Mutational analysis of a minibinder against endoribonuclease YbeY

Target, YbeY from Gammaproteobacteria: MIHTNKTIAHRCSFLRAPTLNPESLSAIHIDIQITSKAKSIPSQKTLKKWIQTALTIHRIRSADIGIQIISTPKMAELNQHYRKNSGPTNVLTFIYEEGKNLAGDVVLCPLVIQQEAKQFNLRPIERFAHIVVHGCLHLMGFDHELNATEAERMEKAEIKVLKKLGYKNPYNEMP

Starting binder, 73 residues: MSAIERLRRLAENPDPSDPFAFLSYAHRLLRGFEEAVREGRPVAEEERRAERLVAMIEAYRRGEPVPGLRILS

Here is the predicted structure of the unmutated complex.
Amino acid sequence: MIHTNKTIAHRCSFLRAPTLNPESLSAIHIDIQITSKAKSIPSQKTLKKWIQTALTIHRIRSADIGIQIISTPKMAELNQHYRKNSGPTNVLTFIYEEGKNLAGDVVLCPLVIQQEAKQFNLRPIERFAHIVVHGCLHLMGFDHELNATEAERMEKAEIKVLKKLGYKNPYNEMP
Amino acid sequence: MSAIERLRRLAENPDPSDPFAFLSYAHRLLRGFEEAVREGRPVAEEERRAERLVAMIEAYRRGEPVPGLRILS
Repeated sequence: MIHTNKTIAHRCSFLRAPTLNPESLSAIHIDIQITSKAKSIPSQKTLKKWIQTALTIHRIRSADIGIQIISTPKMAELNQHYRKNSGPTNVLTFIYEEGKNLAGDVVLCPLVIQQEAKQFNLRPIERFAHIVVHGCLHLMGFDHELNATEAERMEKAEIKVLKKLGYKNPYNEMP
Repeated sequence: MSAIERLRRLAENPDPSDPFAFLSYAHRLLRGFEEAVREGRPVAEEERRAERLVAMIEAYRRGEPVPGLRILS
């Protein structure tokens, strides 16, 4: 009973349709490191939920993802070093591997994200969710910097994940 | 020397210039490798990822373009 599925009629049918190994379907590893002292950083459970939802929607079955929530000075250092921009940014996504086996780090600056939430009249949690999903989509090969068509593709993908999470479309101007 | 052993040596002897993201990823991979061994799971994927990360770290330390690395905001 345990050794057979419902569709197997004869012993030799095992050779026709190998099933996926359950361990291969659970090859998603999400590590979260928080070194920022900012208040109101989303919980690890919430951060994992956002990332897992994005991965599931896009059918990613193999990923090693680090989430790094860092101080403003540290983000400014990284942004200058890697992007040649002065000052901090909300997110930097380090992509080591794309395709069916993702690997990367999504590095977040909570104070910048919180400032942006205030500027856009959003709840901080809403802005955090958008930026985390944005970074995760970069790992999947979305790139809004390539051209307007790819920017639109990425925005639509963000909206889809955020809607599944229960967040409104961040690209509506309003209220 | 295996890719995992090489990665372990790099993580145990960090260069002050190493990106903390590379070191963070190295520690995740080493932990995942040790868990897979402990659980009797195949480690080919961990070894492949380690080989790739070793190449990235070594290129970075030499001041060379890092193969396959993309950084987006």

The site combines acidic target residues (Asp31, Asp64, Glu97, Asp105) with aromatic ones (Tyr82, Phe94, Tyr96). The binder covers them with its second and third helices, while its short C-terminal strand pairs with target Thr93 and Ile95. All structures and binding effects are computed estimates, untested by experiment. Each trial mutates the best binder so far, called the reference, and is compared with it.

Trial 1 tests R28W, and the predicted outcome is a large loss. Binder Arg28, in the second helix, forms salt bridges with target Asp64 and Asp105 and a hydrogen bond to the target Gly104 backbone. Tryptophan only rests against Asp64, and the binder shifts position. A bulky neutral ring probably cannot satisfy this acidic patch.

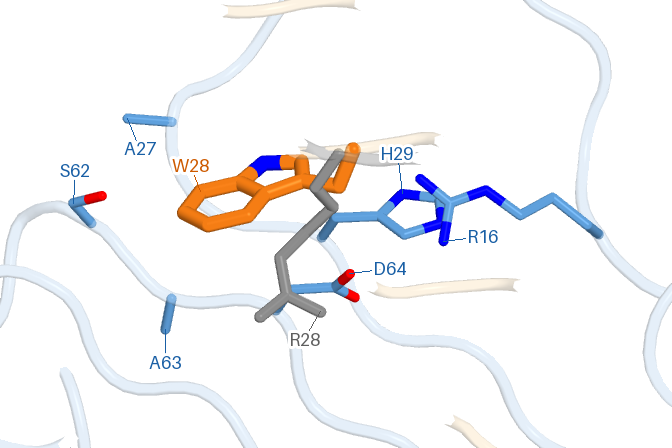
R28W near target His29, Ser62 and Asp64, with the old binder overlaid on the new pose (old side chain gray, new orange, target blue). Each close-up shows one of several predicted models, with close polar atoms joined by dashes; the text follows the consensus of the predictions, so the two can differ.

Trial 2 combines R28M and E45D, which together rate as much worse for predicted binding. Binder Met28 lies against target Ile30, Asp31, Asp64 and Ile65 but cannot form salt bridges. In the third helix, binder Glu45 grazes the target and Asp45 has no persistent contact. The missing charge at position 28 is the likelier cause, although neither mutation is isolated.

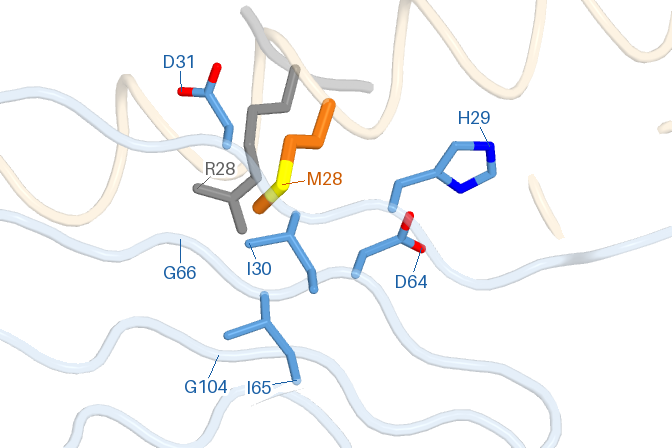
R28M beside target Ile30, Asp31, Asp64 and Ile65.

In trial 3, R70L weakens the modelled interaction. Leucine keeps the binder strand's backbone hydrogen bonding and side-chain contact with target Ile95, but loses arginine's salt bridges to target Glu98 and Asp143. Charge therefore appears to add something beyond strand pairing.

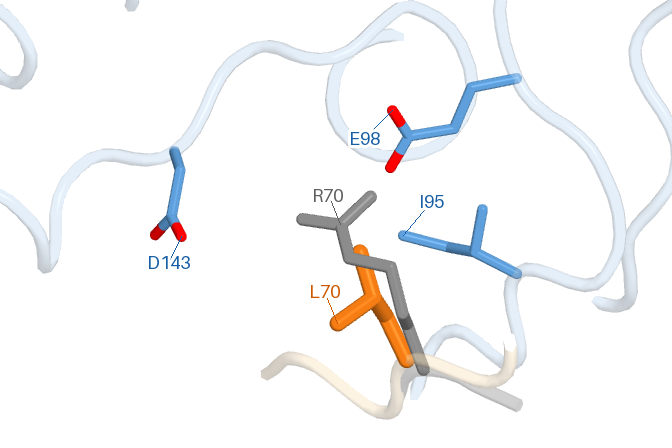
R70L with target Ile95, Glu98 and Asp143.

Trial 4 introduces Y60N, and predicted binding improves. Binder Tyr60, in the third helix, hydrogen-bonds to target His81 and Tyr82 and leans on the latter, whereas the smaller Asn60 has no stable contact in this model. The contacts do not explain the gain. Y60N enters the reference.

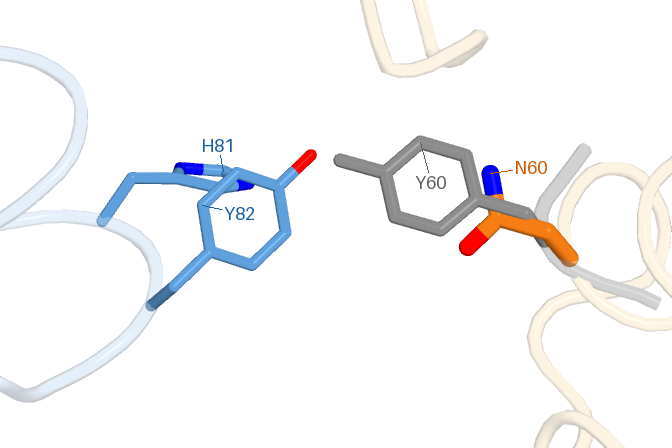
Y60N with target His81 and Tyr82.

For R28L with L72Q, in trial 5, the computed result is a large loss. Binder Leu28 only brushes target His29, the binder moves, and its Arg31 loses a salt bridge to target Asp31. In the binder strand, Gln72 keeps the pairing with target Thr93 and exchanges contact with target Ile95 for a hydrogen bond to Asp143. Losing the Arg28 salt bridges plausibly dominates, but L72Q may contribute.

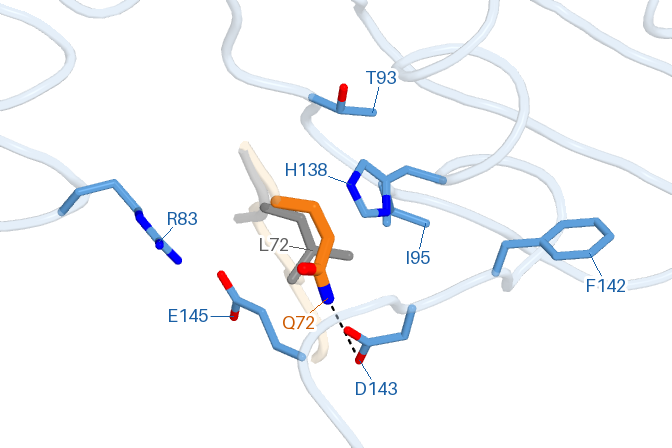
L72Q among target Thr93, Ile95, His138 and Asp143.

Trial 6, D15E, can be called about neutral for predicted binding. This binder loop position keeps its negative charge, and neither side chain engages the target consistently. Some contacts rearrange elsewhere, and the reference is retained.

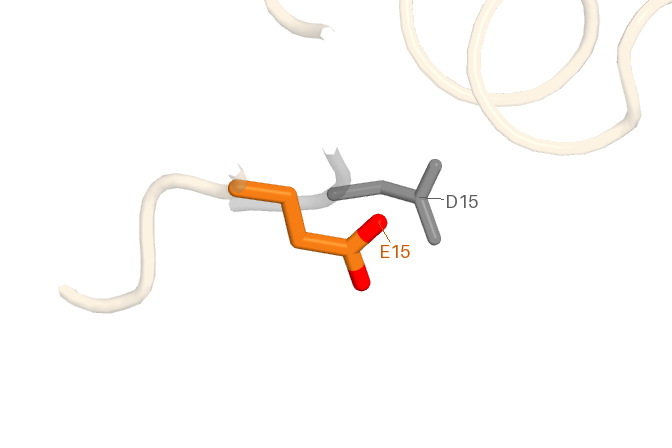
D15E, with no target residue near enough to draw.

In trial 7, L29F greatly weakens the modelled interaction. Both side chains, in the binder's second helix, only skim target Asp64. Among other changes, binder Arg48 loses its salt bridge to target Glu97. Direct contacts explain little, though the larger ring may disturb the binder's own packing.

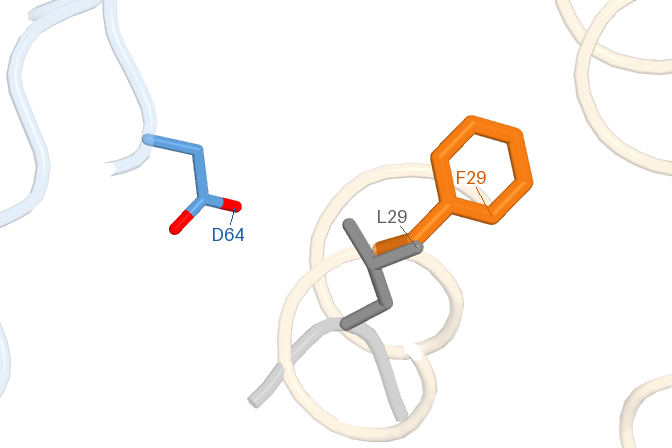
L29F near target Asp64.

Trial 8 makes R28F, and predicted binding deteriorates sharply. Phenylalanine gives up arginine's polar network and meets target Ala27 instead. The binder is displaced, and its Phe20 leaves target Lys74 and Leu78. As with tryptophan, aromatic surface seems a poor substitute for a cation between carboxylates.

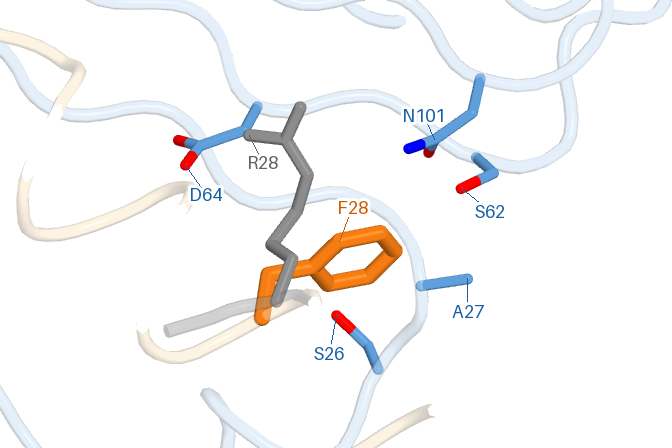
R28F near target Ser26, Ala27 and Asp64, with the old binder overlaid on the new pose.

Trial 9 pairs R28M with R52K, and the predicted outcome is a loss. Binder Met28 touches target Asp31 and Asp64 without ion pairing. In the third helix, binder Lys52 retains arginine's hydrogen bond to the target Tyr96 backbone and forms a salt bridge with target Glu97. Binder Arg49 also pairs with target Asp64, but these additions apparently do not make up for Arg28.

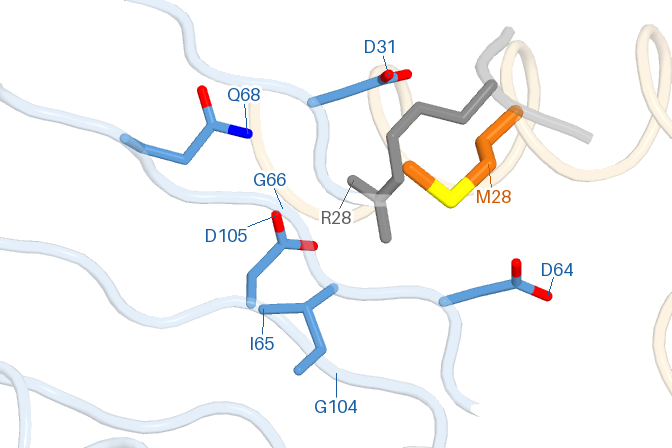
R28M with target Asp31, Asp64, Gly104 and Asp105.

In trial 10, I4M and I71V together rate as favorable for predicted binding. Position 4, in the binder's first helix, has no lasting target contact in either form. In the strand, Val71 keeps isoleucine's contacts with target Tyr82 and Phe94 and its backbone hydrogen bond to target Arg83, and now also nestles against Arg83 and target Leu92. The shorter branched side chain may fit more closely, although the credit cannot be divided. Both mutations are carried forward.

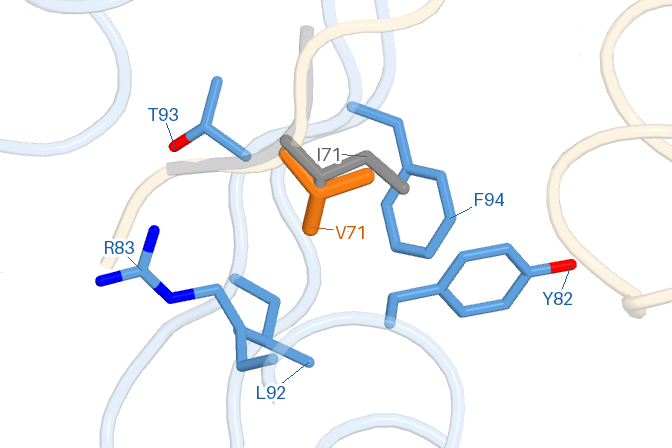
I71V among target Tyr82, Arg83, Leu92 and Phe94.

In trial 11, L29A leaves the modelled interaction much weaker. Alanine removes only a marginal contact with target Asp64, seemingly too little to account for this. Since both larger and smaller replacements fare badly, binder Leu29 may help set the packing of the helix that presents Arg28.

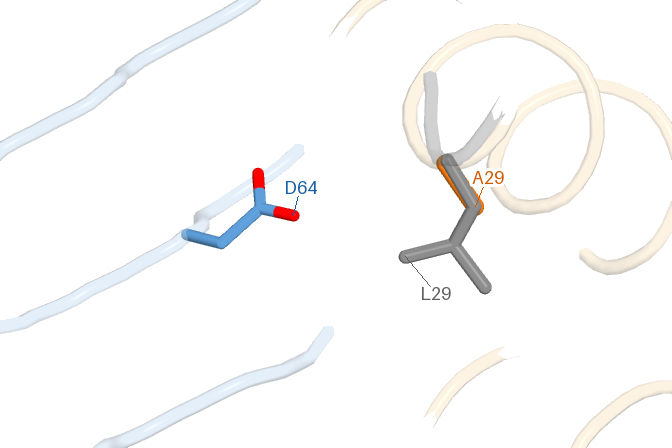
L29A near target Asp64.

Trial 12 tests E46L, and predicted binding improves. Neither residue at this third-helix position holds a target contact. Nearby, binder Arg49 trades its salt bridge with target Glu97 for packing against it and a hydrogen bond to the target Asn101 backbone, while binder Glu45 approaches the like-charged Glu97. Removing a negative charge near an acidic surface, or stabilizing the helix, could help, but the contacts are inconclusive. E46L joins the reference.

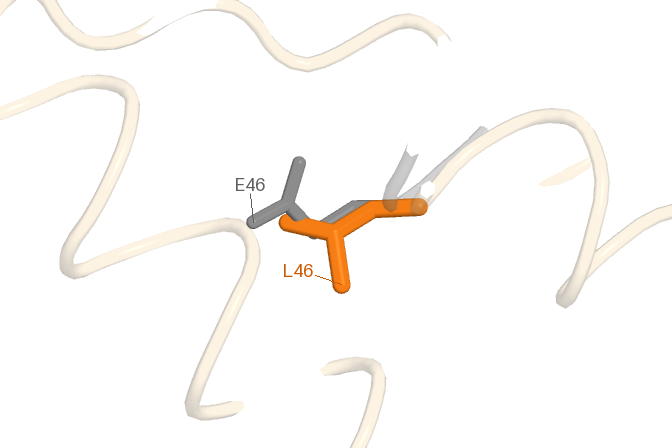
E46L, with no target residue near enough to draw.

For R48I, in trial 13, the computed outcome is little change. Isoleucine removes the salt bridge from this third-helix position to target Glu97. That bridge may be dispensable because binder Arg49 and Arg52 also reach Glu97. The mutation is not kept.

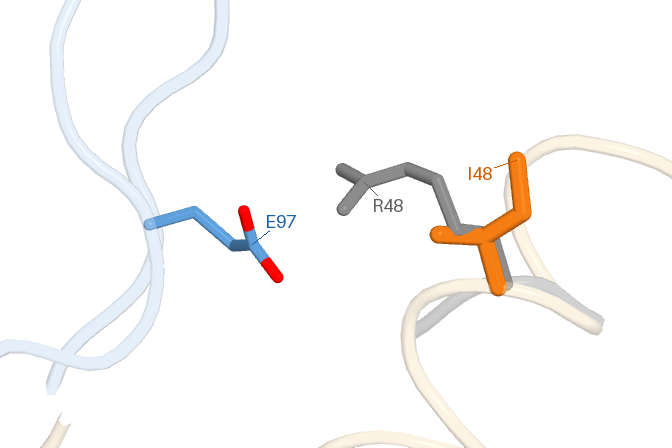
R48I near target Glu97.

Trial 14 combines A21M and L72R, a roughly neutral pair for predicted binding. In the second helix, binder Met21 adds contact with target Leu78 but loses alanine's backbone hydrogen bond to target Tyr96. Binder Arg72 exchanges contact with target Ile95 for a salt bridge to target Asp143. Gains and losses may cancel, and the reference stands.

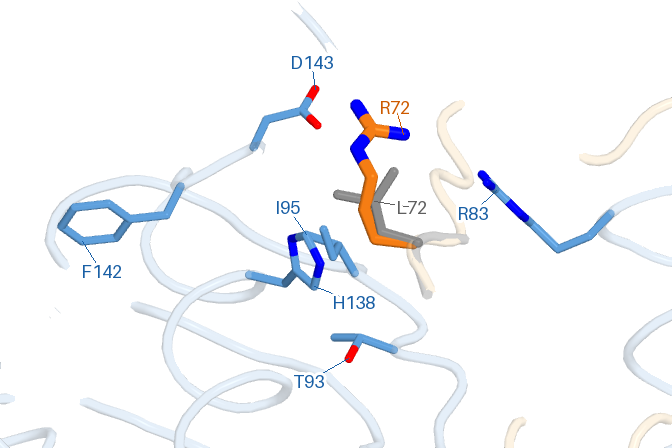
L72R with target Thr93, Ile95, His138 and Asp143.

In trial 15, R48H with L72A largely preserves the modelled interaction. Binder His48 lacks the bridge to target Glu97. Binder Ala72 no longer reaches target Ile95, but still touches target His138 and pairs with Thr93, suggesting that the backbone matters more than the side chain here. Neither mutation is adopted.

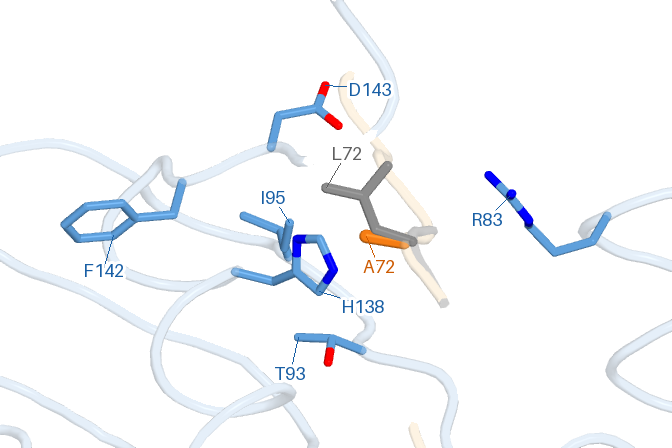
L72A with target Thr93, Ile95 and His138.

The best design carries I4M, E46L, Y60N and I71V, and is predicted to bind far better than the starting binder, with a confidently modelled interface.

Final sequence: MSAMERLRRLAENPDPSDPFAFLSYAHRLLRGFEEAVREGRPVAELERRAERLVAMIEANRRGEPVPGLRVLS

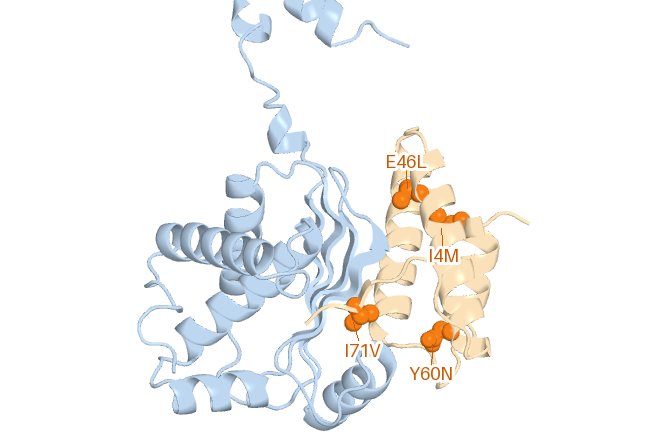
The final complex, with the target pale blue, the binder pale orange and side chains that differ from the start as orange spheres.

The predictions favor a binder that meets YbeY's acidic residues with well-placed positive charges. Binder Arg28, bridging target Asp64 and Asp105, is the clearest case, since every variant with an aromatic or aliphatic replacement fares worse. Binder Arg70, facing target Glu98 and Asp143, is likewise preferred to leucine, whereas the charge at position 48 appears expendable.

The favored design also pairs its strand with target Thr93 and Ile95 and places a compact branched residue, Val71 (tested only alongside Met4), against target Tyr82, Leu92 and Phe94. Binder position 72 appears tolerant, though it is varied only in combinations. Binder Phe20, Phe22 and Tyr25 supply aromatic packing, but their requirements are untested. At the margins, the models prefer asparagine to tyrosine at binder position 60 and leucine to glutamate at 46. They argue against neutralizing Arg28 or Arg70, and against enlarging or shrinking Leu29, however slight its contact with the target.